Minibinder variants against a Bacillota nuclease

Target nuclease: MNEARIEQRLNKKVKEHGGLAIKFVSPGFAGVPDRLVLFNGSKIAFAELKAPAKKLRLLQQKRKKQLEELGFKVYKIDSYEAVDRMLEEMVT

Starting binder (85 residues): SARARRRRFLKRALRAALMIMEQVVKQVEDPEQRDEALEIIRNFMVKRGVKKSVATRLKKKAIEAAEKGSLTGLREEVQKAIDGL

Backbone model:
Amino acid sequence: MNEARIEQRLNKKVKEHGGLAIKFVSPGFAGVPDRLVLFNGSKIAFAELKAPAKKLRLLQQKRKKQLEELGFKVYKIDSYEAVDRMLEEMVT
Amino acid sequence: SARARRRRFLKRALRAALMIMEQVVKQVEDPEQRDEALEIIRNFMVKRGVKKSVATRLKKKAIEAAEKGSLTGLREEVQKAIDGL
Repeated sequence: MNEARIEQRLNKKVKEHGGLAIKFVSPGFAGVPDRLVLFNGSKIAFAELKAPAKKLRLLQQKRKKQLEELGFKVYKIDSYEAVDRMLEEMVT
Repeated sequence: SARARRRRFLKRALRAALMIMEQVVKQVEDPEQRDEALEIIRNFMVKRGVKKSVATRLKKKAIEAAEKGSLTGLREEVQKAIDGL
């Protein structure tokens, strides 16, 4: 299992649920999640893709908290199960 | 103060919305899909306390940015919204 396979599942599952997954690039704001996920019903989430068992770096944790304070969902996606959990939470 | 915290919150929300709108403009080529994505962002801004008229104008500027190939107008309009808080 590697990051590329996890990314492929994320893109597939998001598309199957009528959403859009795109890269998130923000010069000047290091540590932001690398994916943006949008769904109908005004649902916006960020996803940080990680190889299995890798942890969020300290700056990534800070950015996650900042985004959550604004009302965004921020997910660490390090497995197929993590993708599935995100979709279940976002769709319901 | 609560007023100052609210103002700071709204500024951060507008800056986040700009970052998200820029990525949609740059990466979503299909106009219908792009409009849908920008509408999601407009609704997010309104739910966080941005005036509906401001959020609607920002969506229009993002659509124009995609059509014209320039983010300058969108960035300026977001800055105007921030300055008016």

The site is a largely hydrophobic surface of the nuclease. Its strands contribute L20, I22, L36, L38, I44 and F46, a helix adds L67 and L70, and loops supply F24, V25, F29 and F72. The starting binder covers it with two helices. Helix 1 runs from target L70, past F72 and F46, to target residues 22 to 25, where binder Q23 and Q27 hydrogen-bond to the backbone. Helix 2 lies over target residues 38 to 44 and also reaches F72.

All structures and outcomes here are computed rather than measured, so each ranking is only a model's prediction of binding. Every design adds binder substitutions to the running best, initially the starting sequence, and is compared with it.

1. R48Q replaces a helix 2 arginine that hydrogen-bonds to the backbone of target L70 and G71. The design ranks about the same, and the start remains the running best. Q48 makes neither bond and only grazes L70, which suggests that these bonds add little to predicted binding.

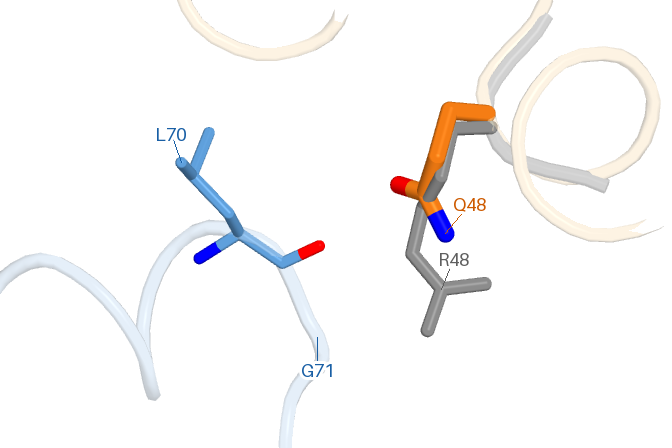
R48Q beside target L70 and G71, with the old side chain in gray, the new one in orange and target residues in blue. In every panel, a dashed line is a polar contact in that particular model; a bond that most other predictions lack is treated as absent in the text.

2. A16S and K47V change a helix 1 alanine resting against target F72 and a helix 2 lysine lying against target S42. The pair ranks far worse and is dropped. S16 still meets F72, but V47 has no lasting contact, and target I44 trades binder I40 for binder I20. A hydroxyl in a nonpolar patch could be costly, as could losing the lysine's reach, and this design cannot separate the two.

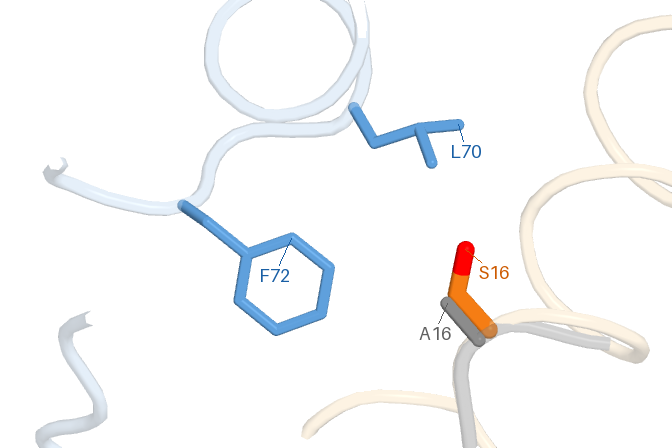
A16S with target L70 and F72.

3. A16V and I20Q both fall in helix 1, where A16 touches target F72 and I20 sits against target L36, F46 and F72. This design outperforms the start in silico and becomes the running best. V16 reaches target L67 and L70 as well as F72, while Q20 keeps the isoleucine's partners. Elsewhere, binder M19 picks up target S26, and binder I40 loses target F39. Fuller hydrophobic packing by valine is a plausible cause, although this pair alone does not show which substitution is responsible.

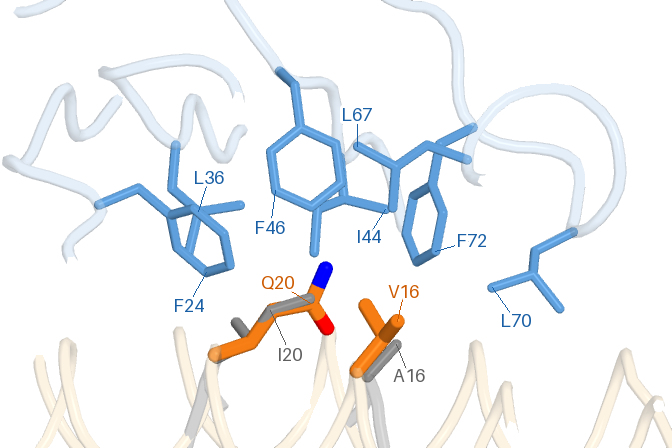
A16V and I20Q among target L36, F46, L67, L70 and F72.

4. A37D and R48E put two acids on helix 2. A37 lightly brushes target L20 and L38, and R48 lies against target L70 and G71, bonding to their backbone. The result ranks far worse than the running best. The model cannot place the binder reliably, so there are no new contacts to read. Aspartate beside two leucines and glutamate near backbone carbonyls are both plausible liabilities. Since glutamine is tolerated at position 48, loss of the arginine alone is an unlikely explanation.

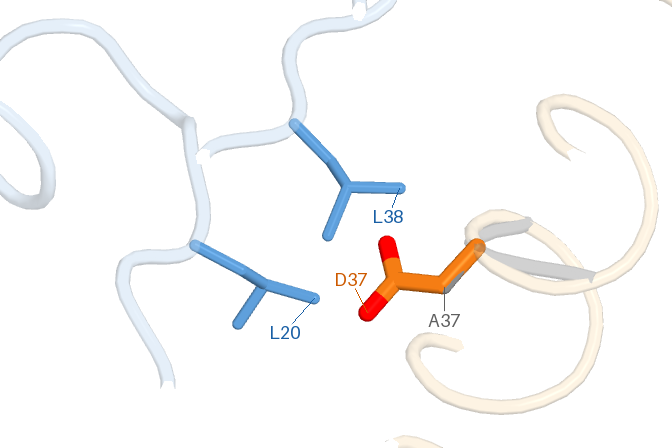
A37D near target L20 and L38, with the variant laid onto the earlier design's pose.

5. K47I changes a helix 2 lysine that, in the running best, makes only glancing contact with target S42. It underperforms by a wide margin in silico and is not kept. No dependable binding arrangement emerges, and so slight an original contact does not explain the drop. Together with K47V in design 2, it suggests that a hydrophobic, β-branched residue is a poor substitute for a flexible, charged one here.

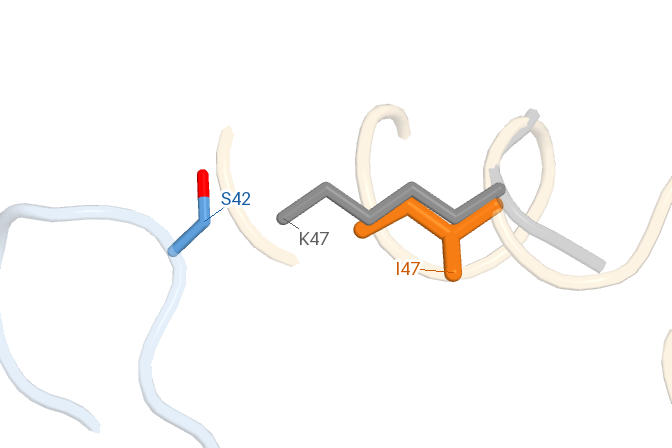
K47I near target S42, superimposed on the earlier design's pose.

6. A13L enlarges a helix 1 alanine that only just reaches target L70. The design ranks better, and L13 joins V16 and Q20 in the running best. The leucine settles against target F72, while binder V16 gains target F46 and binder I40 regains target F39. Hydrogen bonds from binder N43 to target S42 and from binder R48 to target G71 disappear. The added nonpolar packing around F72 appears to outweigh those losses.

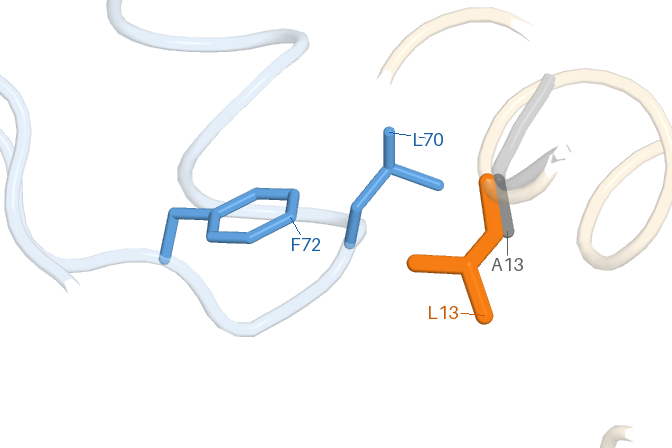
A13L with target L70 and F72.

7. Q23N shortens a helix 1 glutamine that lies against target F24 and V25 and hydrogen-bonds to the V25 backbone. The ranking is essentially unchanged, so Q23 stays. N23 keeps the bond and the F24 contact but no longer packs against V25, and binder N43 recovers its bond to target S42. The shorter amide seems able to do much the same job.

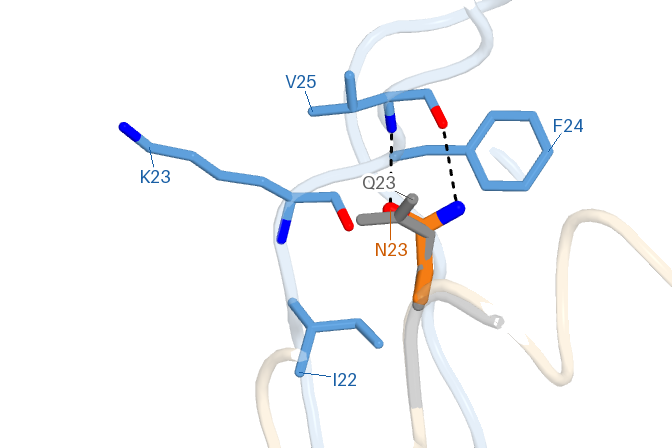
Q23N beside target I22, K23, F24 and V25.

8. Q20I restores the starting residue where glutamine touches target L36, F46 and F72. It ranks level with the running best, which keeps Q20. Isoleucine has the same partners. Binder I40 adds target N40, binder V16 loses target F46, and the backbone bond from binder R48 moves from target L70 to G71. With the two residues interchangeable in this background, A16V is the likely source of the gain in design 3.

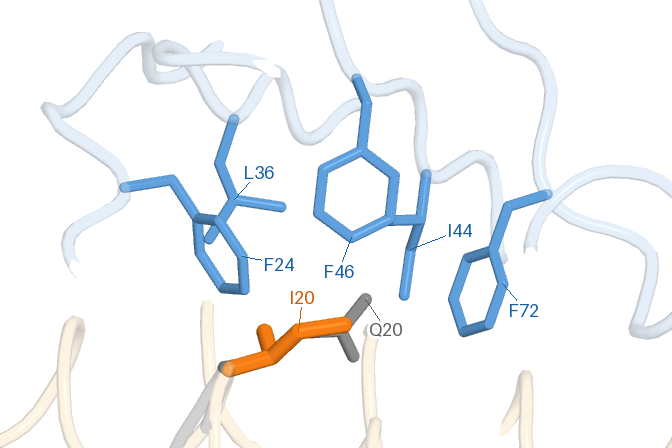
Q20I among target F24, L36, I44, F46 and F72.

9. N43G removes a helix 2 side chain that is in marginal contact with target S42. In silico it outperforms the running best, and G43 is carried forward. Glycine is just as marginally in touch with S42, so the contacts do not account for the gain. It usually destabilizes helices, but here it may let helix 2 sit more comfortably against the target.

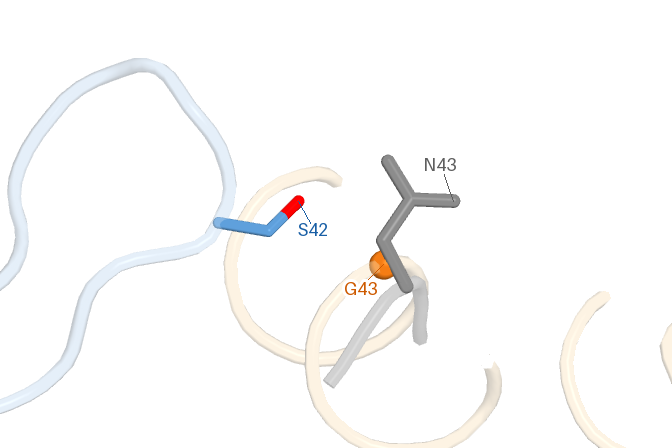
N43G next to target S42.

10. F9Y and Q23V alter opposite ends of the contact face of helix 1. F9 leans on target L70, while Q23 touches target F24 and V25 and bonds to the V25 backbone. The pair makes no appreciable difference to the ranking, and neither is kept. Y9 holds on to L70 and adds a hydrogen bond to its backbone. V23 gives up the V25 bond and sits against target I22 and F24, and binder Q27 loses I22. The changes may offset each other, or each may matter little.

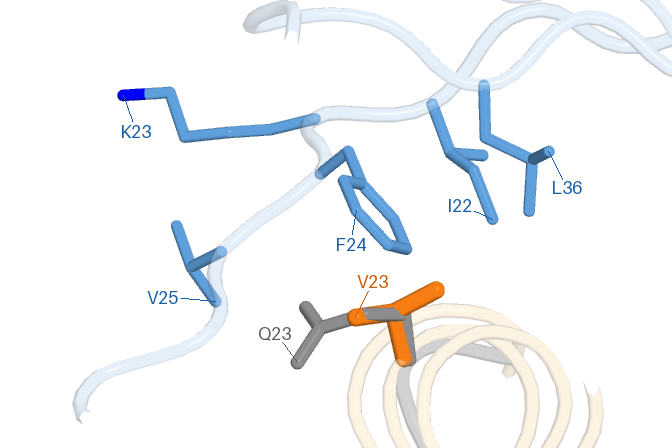
Q23V with target I22, K23, F24, V25 and L36.

11. V24W enlarges a helix 1 valine that skims target I22 and L38, and F44S shrinks a helix 2 phenylalanine seated against target I44, G71 and F72. This design ranks far worse and is set aside. The binder shifts on the target: W24 meets target L56 and L59, outside the original site, and S44 has no stable partner. Binder V16 and Q20 both lose target F46, and Q20 also loses F72. Removing an aromatic anchor, adding a bulky indole, or both could drive the displacement.

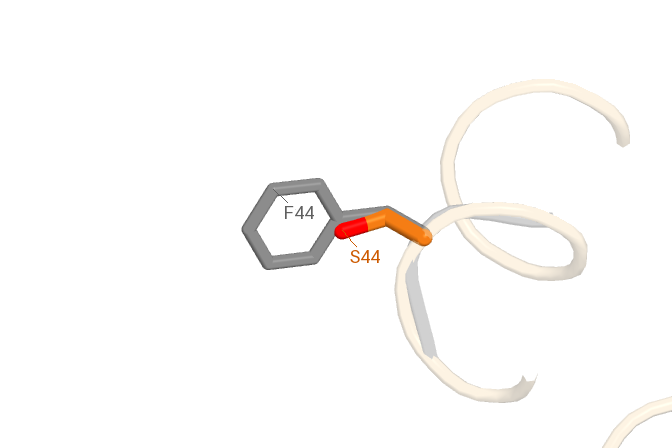
F44S, with the old binder laid onto the new pose and no target residue near enough to draw.

12. Q23N returns, now alongside G43, again replacing the glutamine that contacts target F24 and V25 and bonds to the V25 backbone. The design ties with the running best, which stays as it is. As in design 7, N23 retains F24 and the backbone bond, supporting the view that the exact length of this side chain is unimportant.

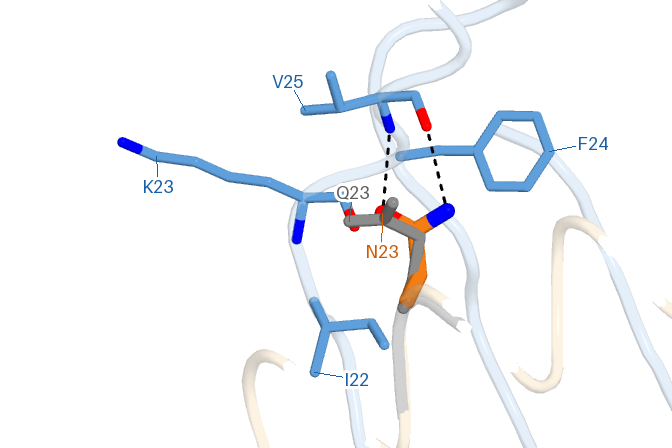
Q23N with target I22, K23, F24 and V25.

13. F9Y, on its own this time, adds a hydroxyl to the ring resting on target L70. It ranks neither better nor worse, and F9 stays. Y9 again touches L70 and bonds to its backbone, but binder R48 loses its own bond to L70, and binder V16 loses target F46. One backbone bond may simply be replacing another. The result also implies that Q23V is close to neutral in design 10.

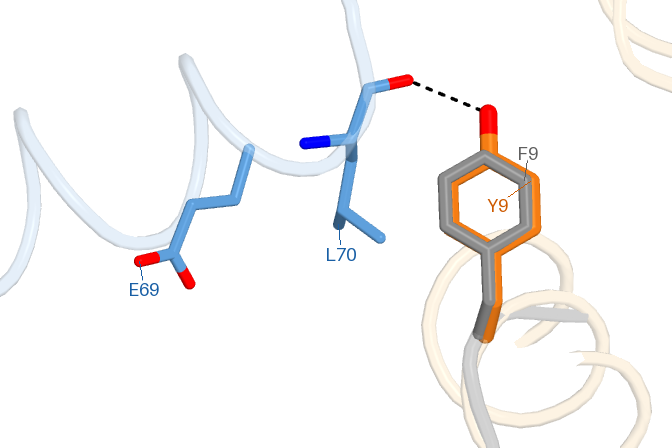
F9Y beside target E69 and L70.

14. M19I and A37L change a helix 1 methionine lying against target F24 and F29 and the helix 2 alanine at the fringe of target L20 and L38. The design underperforms heavily in silico and is dropped. Its placement is too uncertain to assign contacts. Isoleucine may lack the flexible reach that fits methionine to the two rings, or leucine may crowd position 37. Both designs that enlarge A37 rank far worse, but each carries a second substitution, so the cause stays open.

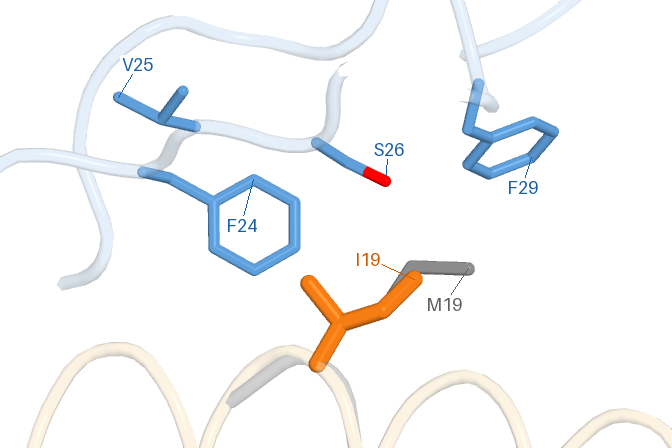
M19I near target F24, V25, S26 and F29, overlaid on the earlier design's pose.

15. L13Y puts an aromatic ring in place of the helix 1 leucine touching target L70 and F72. The ranking holds about steady, and L13 is retained. Y13 packs against F72 alone, while binder K47 gains a bond to the backbone of target S42 and binder F44 loses target G71. Leucine and tyrosine both reach F72 where alanine does not, which may be what counts at this position.

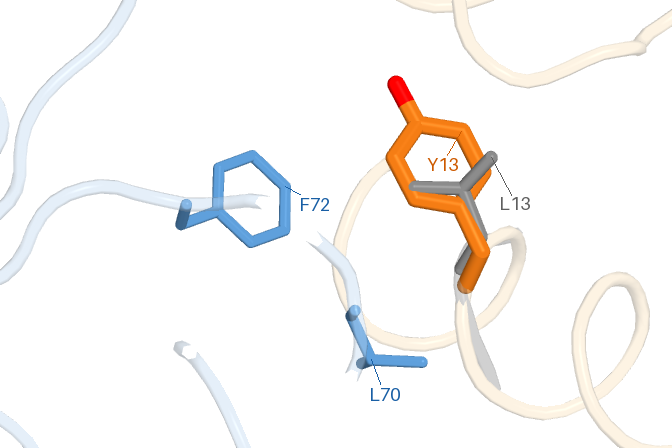
L13Y with target L70 and F72.

16. V16N introduces an amide where the helix 1 valine nestles among target F46, L67, L70 and F72. It ranks far worse, leaving the running best unchanged. The model finds no convincing complex. The likely reason is that asparagine must shed water to enter this pocket, whose side chains offer no hydrogen bonds in return. That reading also fits the drop with serine in design 2 and the gain with valine in design 3.

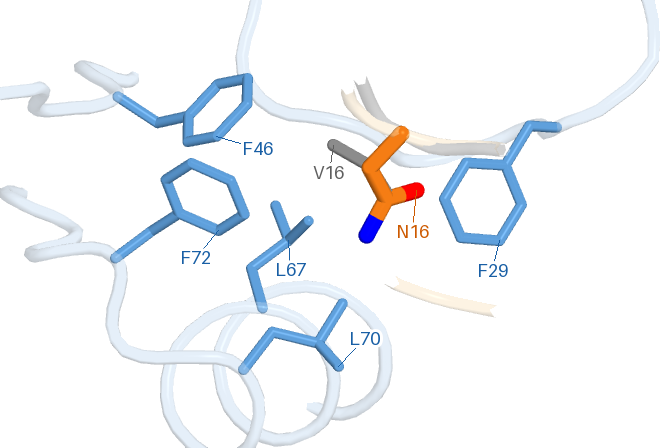
V16N among target F29, F46, L67, L70 and F72, shown on the earlier design's pose.

The overall best is design 9, which carries A13L, A16V, I20Q and N43G. It ranks far better than the start, and its interface is predicted with confidence.

Final binder: SARARRRRFLKRLLRVALMQMEQVVKQVEDPEQRDEALEIIRGFMVKRGVKKSVATRLKKKAIEAAEKGSLTGLREEVQKAIDGL

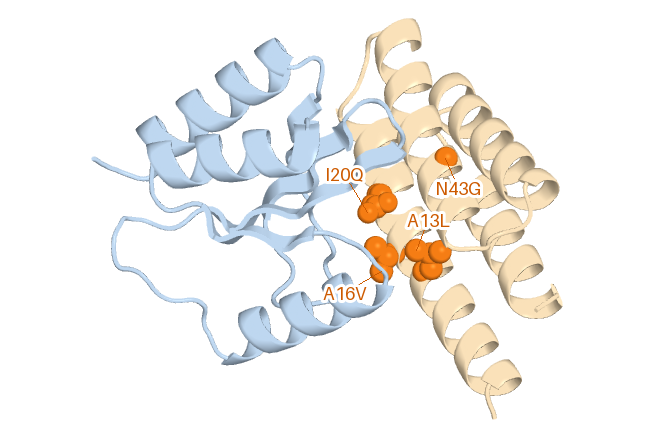
The whole final complex, with the target in pale blue, the binder in pale orange and the side chains that differ from the start as orange spheres.

The predictions favor a binder that fills the hydrophobic patch formed by target F46, L67, L70 and F72. That means a compact nonpolar residue such as valine at binder position 16, and a side chain large enough to reach F72 at position 13, either leucine or tyrosine. Glutamine and isoleucine serve about equally at position 20. Binder M19 covers target F24 and F29, and binder F44 covers target I44 and F72. Both look worth keeping, though they are changed only in paired substitutions. Binder R12, Q27 and I40 also contribute to the modelled interface but are never varied.

Individual hydrogen bonds at the edges seem to count for less. Binder position 9 accepts phenylalanine or tyrosine, position 23 accepts glutamine, asparagine and probably valine, and position 48 accepts arginine or glutamine. On helix 2, the predictions prefer glycine to asparagine at position 43 and favor keeping lysine at 47, for reasons the contacts leave unclear.

The clearest things to avoid are a polar side chain at binder position 16 and a β-branched hydrophobic one at 47. With less certainty, the predictions also argue against enlarging A37, placing an acid at 48, putting a bulky ring at 24, branching the side chain at 19, or removing the aromatic ring at 44.